# Designing a minibinder against integration host factor subunit alpha

A surface that mixes hydrocarbon with charge poses a chemical problem: a binder must cover the greasy parts without stranding polar groups away from water. Here that surface belonged to integration host factor subunit alpha from Eubacteriales, and the binder was a helical protein of 68 residues.

Target sequence: MKKSEFAAMVAERAGIRKKDAEYIVDLTFRCLSDALAQGERVSVSGFGVFETRERAARTGRVPSTGEQIEIPAAQVPVFKPAKQLKEKVNPS

Starting binder: SETIEKLVKLLEDNGLDGLAKELKEAAAKGDVAKIASVIINTIMEFLSSGNSKGLKELIDILREAENS

Backbone model:
């Protein structure tokens, strides 16, 4: 499903124009991206929490040679689904 | 700011007083990321409740702010 198809679904469900749904979908992901880039948590009730976490530097191995290499620390975006979302995906 | 005042009023008019309080607090601190979080939660609330009027008003407020 592409973003435009998702926006069409949002427009139909919300009773708004597709142009307006495209705007709000785009704005949502822009705001979410900017917040995560700043290290902020975004908690969406009934859906989950978006946040960034630091992954510590570690050693790894090149698969072809077995050579040890350093993997630097990084900021990693993560999503923690809420219970309601987990249940919607796997209903009883 | 005028945009924040309009958003607070929209939230209060739709019974979303918790989000309105969060928005006021975030705006007072200049916490742009928290303001974004409130907007996202407002969208999700209006979608889940089928509040198309609230969504249209929200969109109008935000588009107006982008054009100023």
């Amino acid at each position: 499903m592409k973003k435009s198809e998702f926006a069409a679904m949002v427009a139909e469900r919300a009773g708004i124009r597709k142009k307006d749904a495209e705007y709000i979908v785009d704005l949502t992901f822009r705001c979410l991206s900017d917040a995560l880039a700043q290290g902020e948590r975004v908690s969406v009730s009934g859906f989950g929490v978006f946040e960034t976490r630091e992954r510590a530097a570690r050693t790894g191995r090149v698969p072809s040679t077995g050579e040890q290499i350093e993997i630097p620390a990084a900021q990693v975006p993560v999503f923690k689904p809420a219970k309601q979302l987990k249940e919607k995906v796997n209903p009883s | 700011s005028e945009t924040i005042e309009k958003l607070v009023k929209l939230l209060e008019d739709n019974g979303l007083d918790g989000l309105a309080k969060e928005l006021k607090e975030a705006a007072a601190k200049g916490d742009v990321a928290k303001i974004a979080s409130v907007i996202i939660n407002t969208i999700m609330e209006f979608l889940s409740s089928g509040n198309s009027k609230g969504l249209k008003e929200l969109i109008d407020i935000l588009r107006e702010a982008e054009n100023s």

All structures were computed, and each binding change was a prediction from the modelled interface, with nothing measured. Every variant was built on and compared with the baseline, the best design up to that point. Mutations always refer to the binder.

## Ala36Glu, Leu47Tyr and Ile59Leu

Ala36 lay against target Cys31, Leu47 grazed target Val10 and Ala14, and Ile59 packed against target Asp20, Tyr23 and Ile24. In this binder, the three mutations sharply reduced predicted binding. No reliable complex emerged. Glutamate may have crowded the space that alanine filled, but any of the three could have been responsible.

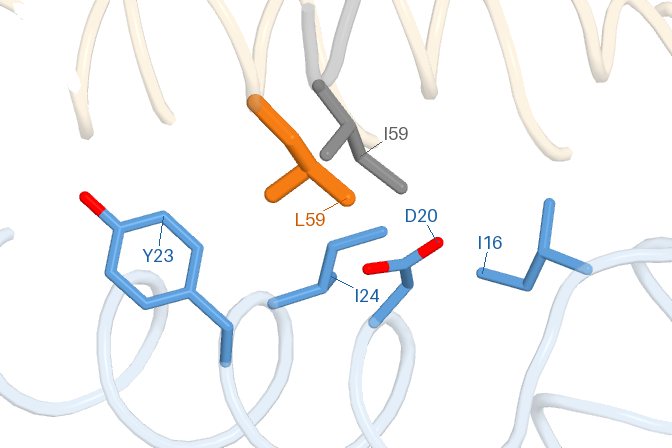
Ile59Leu near target Ile16, Asp20, Tyr23 and Ile24, with the old side chain gray, the new one orange and target residues blue. Each close-up shows one of several predicted models, with close polar atoms joined by dashes; the text follows the consensus of the predictions, so the two can differ.

## Ile40Met, Met44Asp and Arg63Tyr

Ile40 contacted target Thr28, Cys31 and Leu32, and Met44 touched target Val44. Arg63 formed a salt bridge with target Asp20 and lay against target Tyr23. The computed verdict was strongly unfavorable, and the binder could not be placed with confidence. One plausible cost was stripping water from a charged aspartate beside a valine.

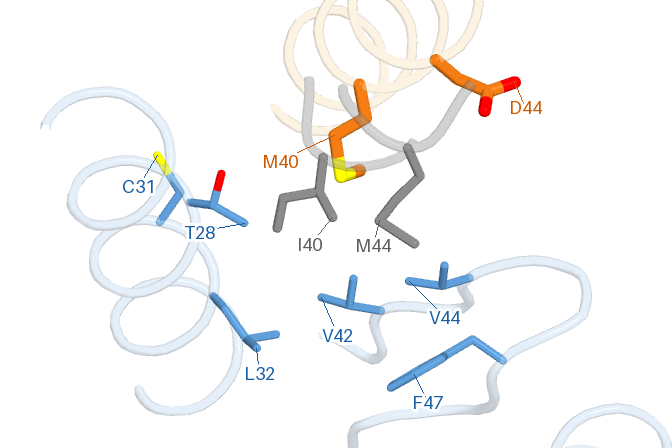
Ile40Met and Met44Asp with target Thr28, Cys31, Leu32, Val42, Val44 and Phe47.

## Ala33Lys, Ser37Asp and Leu55Trp

Ala33 rested on target Ala35 and Glu40, Ser37 brushed target Val42, and Leu55 lightly touched target Ala14 and Ile16. Introduced into the baseline, these mutations produced a large predicted loss in binding. Without a dependable pose, added bulk and added charge both remained possible causes.

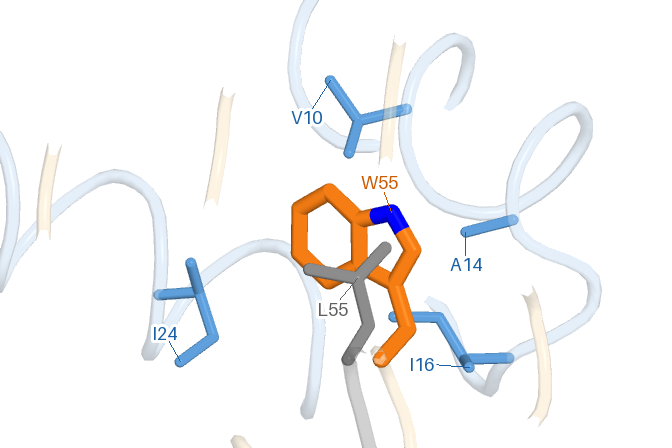
Leu55Trp with target Val10, Ala14, Ile16 and Ile24.

## Ser37Val

Ser37 made only glancing contact with target Val42. With valine in place, the binder was predicted to match the baseline. Valine skimmed target Ala35, Glu40, Arg41 and Val42, while binder Asn41 lost its hydrogen bond to the backbone of target Ser43. Such light contacts apparently brought no net benefit.

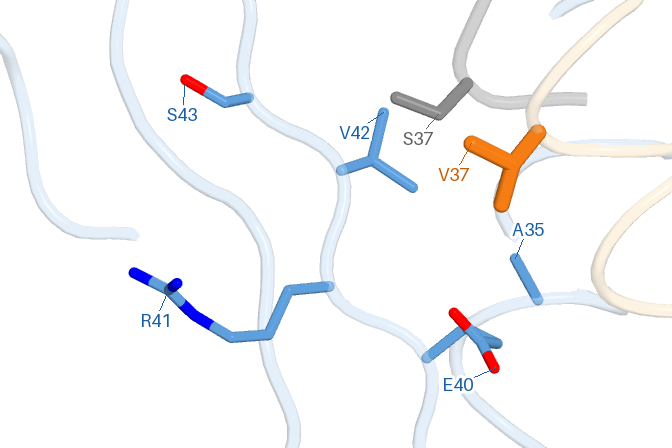
Ser37Val with target Ala35, Glu40, Arg41, Val42 and Ser43.

## Arg63Met

Arg63 paired with target Asp20 and packed against target Tyr23, but also sat near the like charge of target Arg17. The mutation did not appreciably alter predicted binding. Methionine kept the tyrosine contact and shed both the salt bridge and the repulsion, which may have roughly cancelled.

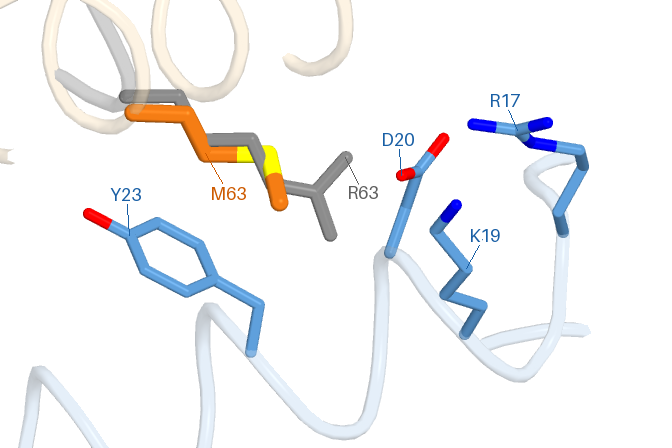
Arg63Met with target Arg17, Lys19, Asp20 and Tyr23.

## Asp31Glu, Leu62Gln and Glu66Asp

Asp31, in a loop, lay near the like-charged target Glu40, and Leu62 covered target Tyr23 and Leu27. Glu66 packed against and hydrogen-bonded to that tyrosine, and formed a salt bridge with target Arg30. The computed verdict was neutral.

Glu31 made no lasting contact. Gln62 retained both packing partners and added a backbone hydrogen bond with target Tyr23, while Asp66 lost its packing but kept both polar links. Preserving most of the contacts probably explained the tolerance.

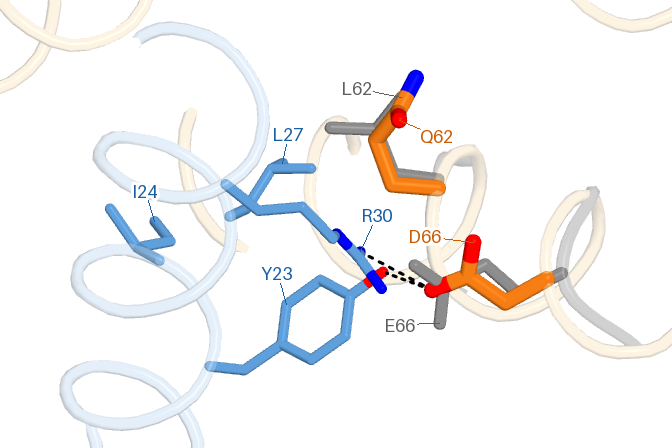
Glu66Asp and Leu62Gln with target Tyr23, Ile24, Leu27 and Arg30.

## Ile40Thr and Ile43Met

Ile40 sat against target Thr28, Cys31 and Leu32, and Ile43 against target Ile24. Together the mutations produced a large loss in predicted binding, leaving no credible pose. Threonine offered less hydrocarbon and methionine a more flexible shape, so either could have loosened the fit.

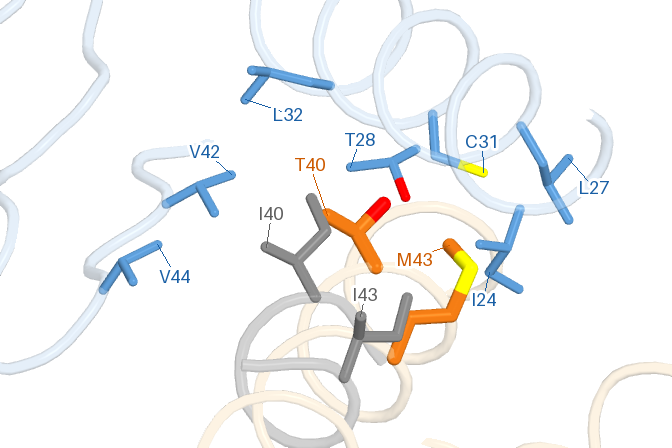
Ile40Thr and Ile43Met with target Ile24, Leu27, Thr28, Cys31, Leu32, Val42 and Val44.

## Val32Arg and Lys56Arg

Val32 had no persistent target contact, and Lys56 leaned on target Ile16. With both arginines in place, the binder was expected to perform about as well as the baseline. Arg32 found no partner, and Arg56 traded packing for a hydrogen bond to the backbone of target Gly15, seemingly an even exchange.

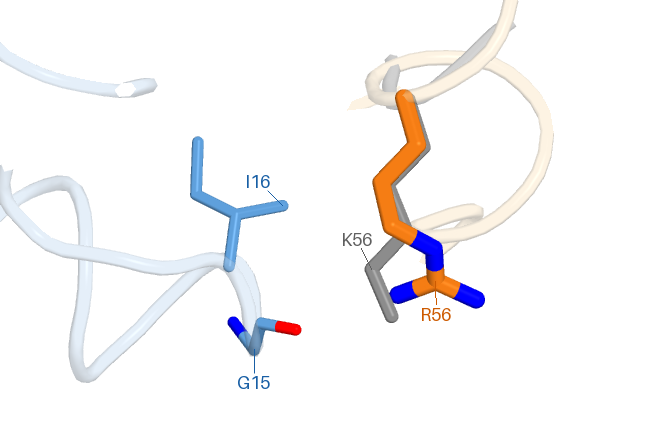
Lys56Arg with target Gly15 and Ile16.

## Leu62Met

Leu62 packed against target Tyr23 and Leu27. In this binder, the mutation boosted predicted binding, and the variant became the baseline. Methionine touched the same two residues, so no new partner accounted for the gain. Its unbranched chain and polarizable sulfur may have fitted the aromatic ring better.

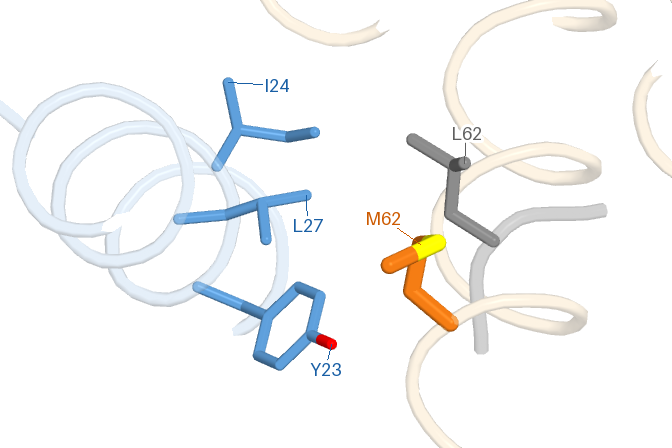
Leu62Met with target Tyr23, Ile24 and Leu27.

## Asp31Asn and Ile59Val

In the new baseline, Asp31 had no steady contact, and Ile59 still met target Asp20, Tyr23 and Ile24. The computed verdict was favorable, and both mutations were carried forward.

Val59 kept all three partners, Asn31 gained none, and binder Lys56 stopped packing against target Ile16. These contacts did not explain the gain. A more compact side chain at 59, or less negative charge near target Glu40, might have helped.

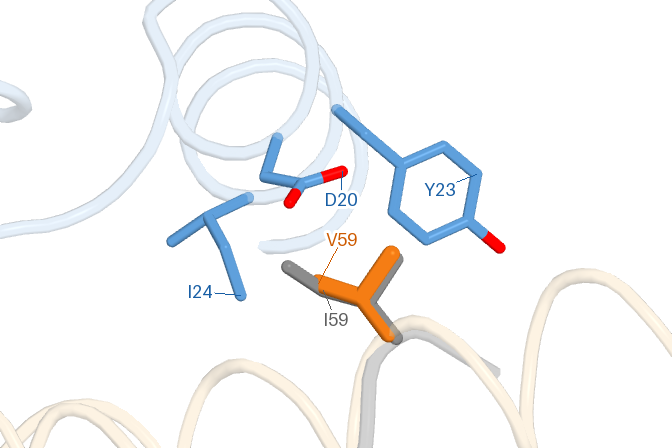
Ile59Val with target Asp20, Tyr23 and Ile24.

## Lys34Leu, Lys56Asp and Met62Thr

Lys34 packed against target Glu40 and formed a salt bridge with it, Lys56 grazed target Asp20, and Met62 covered target Tyr23 and Leu27. Introduced into the baseline, the set produced a predicted loss in binding.

Leu34 kept the packing without the salt bridge, and Asp56 put negative charge beside target Asp20. Thr62 kept both partners and hydrogen-bonded to the tyrosine. Poorer charge pairing was a likely cause, although losing methionine could also have mattered.

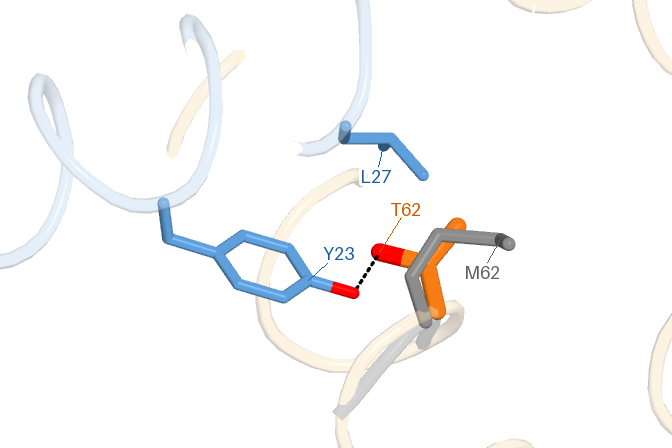
Met62Thr with target Tyr23 and Leu27.

## Leu47Ile and Leu58Met

Leu47 just reached target Val10 and Ala14, and Leu58 had no regular target contact. With these mutations in place, the binder was predicted to underperform the baseline.

Neither position changed partners, but contacts shifted elsewhere. Binder Ser37 and Asn41 gained hydrogen bonds to the backbone of target Ser43 and Ser45, respectively, while binder Lys34 lost its salt bridge and binder Ile39 left target Leu27. Altered packing within the binder may have repositioned its third helix.

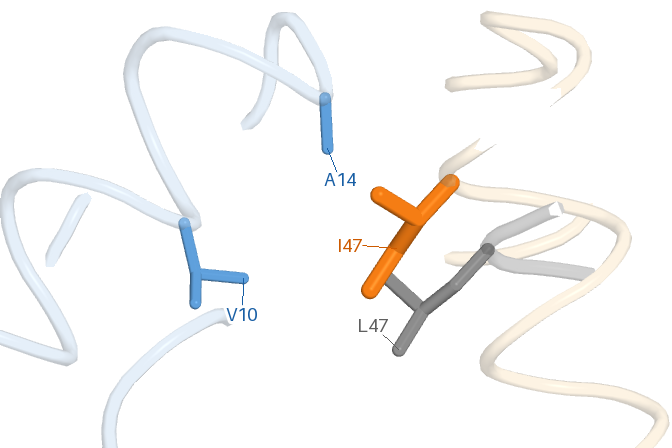
Leu47Ile with target Val10 and Ala14.

## Arg63Lys

Here Arg63 bridged to target Asp20, packed against target Tyr23 and hydrogen-bonded to the backbone of target Lys19. The mutation left predicted binding essentially unchanged. Lysine lost only the hydrogen bond. Like methionine earlier, it preserved the tyrosine contact, suggesting that a long, flexible chain was sufficient.

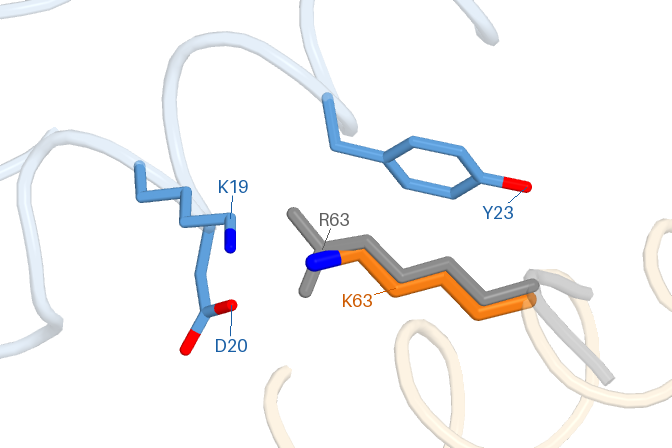
Arg63Lys with target Lys19, Asp20 and Tyr23.

## Ala33Met, Ala36Trp and Val59Trp

Ala33 touched target Gln38 and Glu40, Ala36 touched target Cys31, and Val59 sat against target Asp20, Tyr23 and Ile24. The computed verdict was strongly unfavorable, with no trustworthy complex. All three mutations enlarged side chains already in contact, so crowding was a reasonable inference.

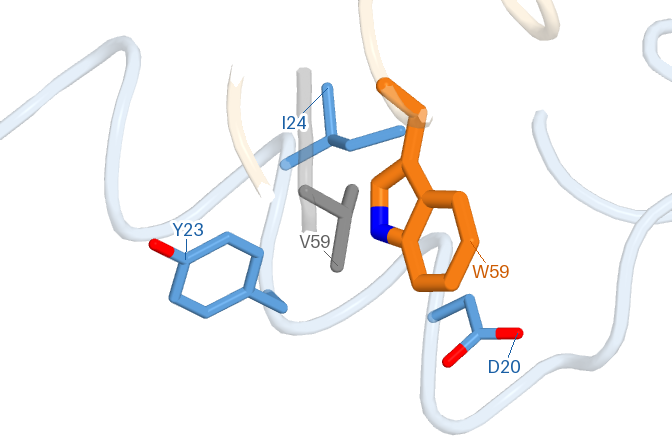
Val59Trp with target Asp20, Tyr23 and Ile24.

## Ala33Gly, Ala36Ser and Asn41His

Ala33 lay against target Gln38 and Glu40, Ala36 against target Cys31, and Asn41 only brushed target Ser43. Introduced into the baseline, the mutations produced a predicted gain in binding, and all three were retained.

Gly33 touched the target only lightly, Ser36 packed against target Cys31 and Ala35, and His41 hydrogen-bonded to the backbone of target Ser43. Small side chains may have let the helix settle while histidine secured it against the target strand, but their contributions could not be separated.

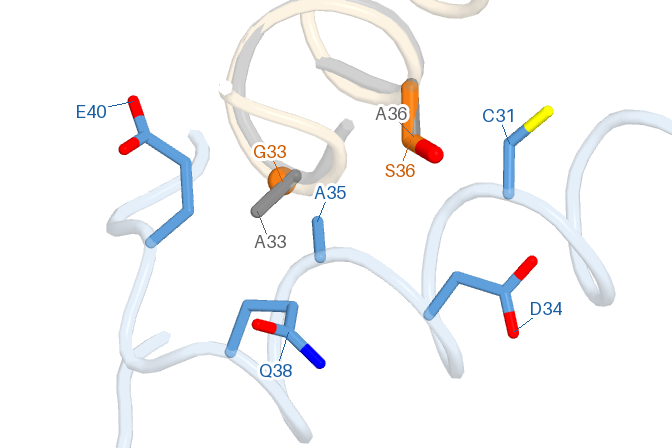
Ala36Ser and Ala33Gly with target Cys31, Asp34, Ala35, Gln38 and Glu40.

## His41Thr and Glu66Tyr

His41 bonded to the backbone of target Ser43, and Glu66 engaged target Tyr23 and Arg30. With both replaced, the binder was predicted to fall far below the baseline. Neither new residue held a target contact. Threonine was probably too short to reach the strand, and tyrosine lacked the charge for a salt bridge.

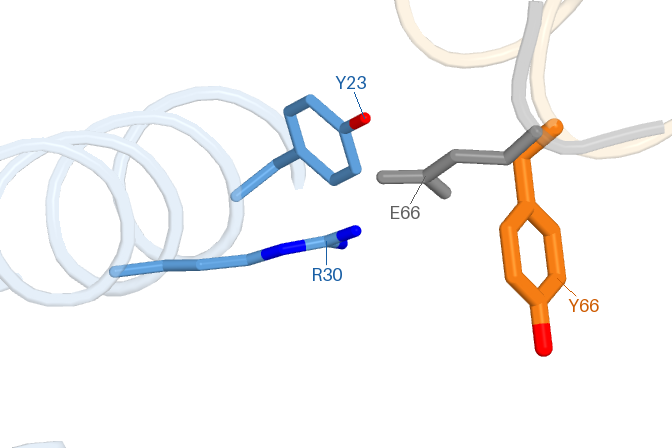
Glu66Tyr with target Tyr23 and Arg30.

## Glu22Gln, Val32Thr and Glu66Asp

Glu22 and Val32 had no stable target contacts, while Glu66 held target Tyr23 and Arg30. In this binder, the mutations boosted predicted binding, giving a new baseline.

Thr32 and the backbone of binder Gly33 both gained hydrogen bonds to target Gln38, although binder Ser36 left target Ala35. Asp66 kept its hydrogen bond and salt bridge, and Gln22 stayed out of contact. Since Glu66Asp had also appeared in a neutral variant, the new bonds were a plausible, unproven source of the gain.

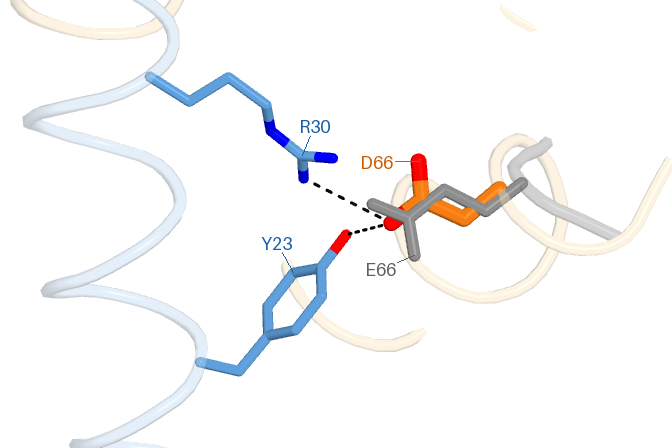
Glu66Asp with target Tyr23 and Arg30.

## Ser36Phe, Ile40Leu and Ile43Asn

Ser36 touched target Cys31, Ile40 packed against target Cys31, Leu32 and Val42, and Ile43 covered target Ile24 and Leu27. The computed verdict was strongly unfavorable.

Phe36 spread over target Cys31, Asp34 and Ala35, Leu40 shifted to target Thr28 and Leu32, and Asn43 exchanged its packing for a hydrogen bond to target Thr28. Binder Gly33 lost its bond to target Gln38. The added contacts apparently could not make up for disturbed hydrophobic packing.

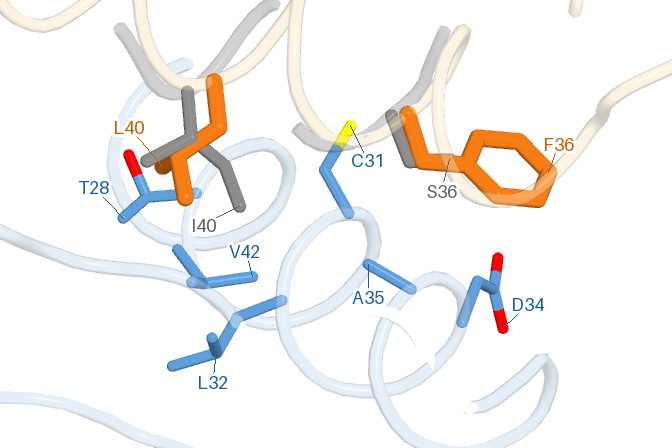
Ile40Leu and Ser36Phe with target Thr28, Cys31, Leu32, Asp34, Ala35 and Val42.

## The resulting design and the target's preferences

The best design carried Glu22Gln, Asp31Asn, Val32Thr, Ala33Gly, Ala36Ser, Asn41His, Ile59Val, Leu62Met and Glu66Asp. Its interface was confidently modelled, and its predicted binding was far better than that of the starting binder.

Final binder: SETIEKLVKLLEDNGLDGLAKQLKEAAAKGNTGKISSVIIHTIMEFLSSGNSKGLKELVDIMREADNS

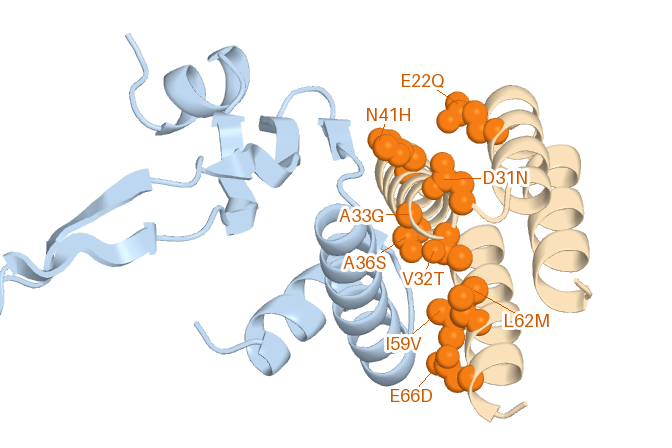
The final complex, with the target pale blue, the binder pale orange and side chains that differ from the start as orange spheres.

The predictions favored a hydrophobic center on the binder's third and fourth helices. Ile39, Ile40 and Ile43 covered target Ile24, Leu27, Cys31, Leu32 and Val42, while Leu55, Val59 and Met62 covered target Ile16, Tyr23, Ile24 and Leu27. Methionine at 62 was the only improvement traced to a single mutation.

Around that center, they favored small residues at binder positions 33 and 36 and well-placed polar groups: Thr32 for target Gln38, Lys34 for target Glu40, His41 for the backbone of target Ser43, and a carboxylate at 66 for target Tyr23 and Arg30. Binder position 63 accepted arginine, lysine or methionine.

Although drawn from combined mutations, the predictions argued against bulk at binder positions 33, 36 and 59, acids at 44 or 56, and replacing Ile40 or Ile43.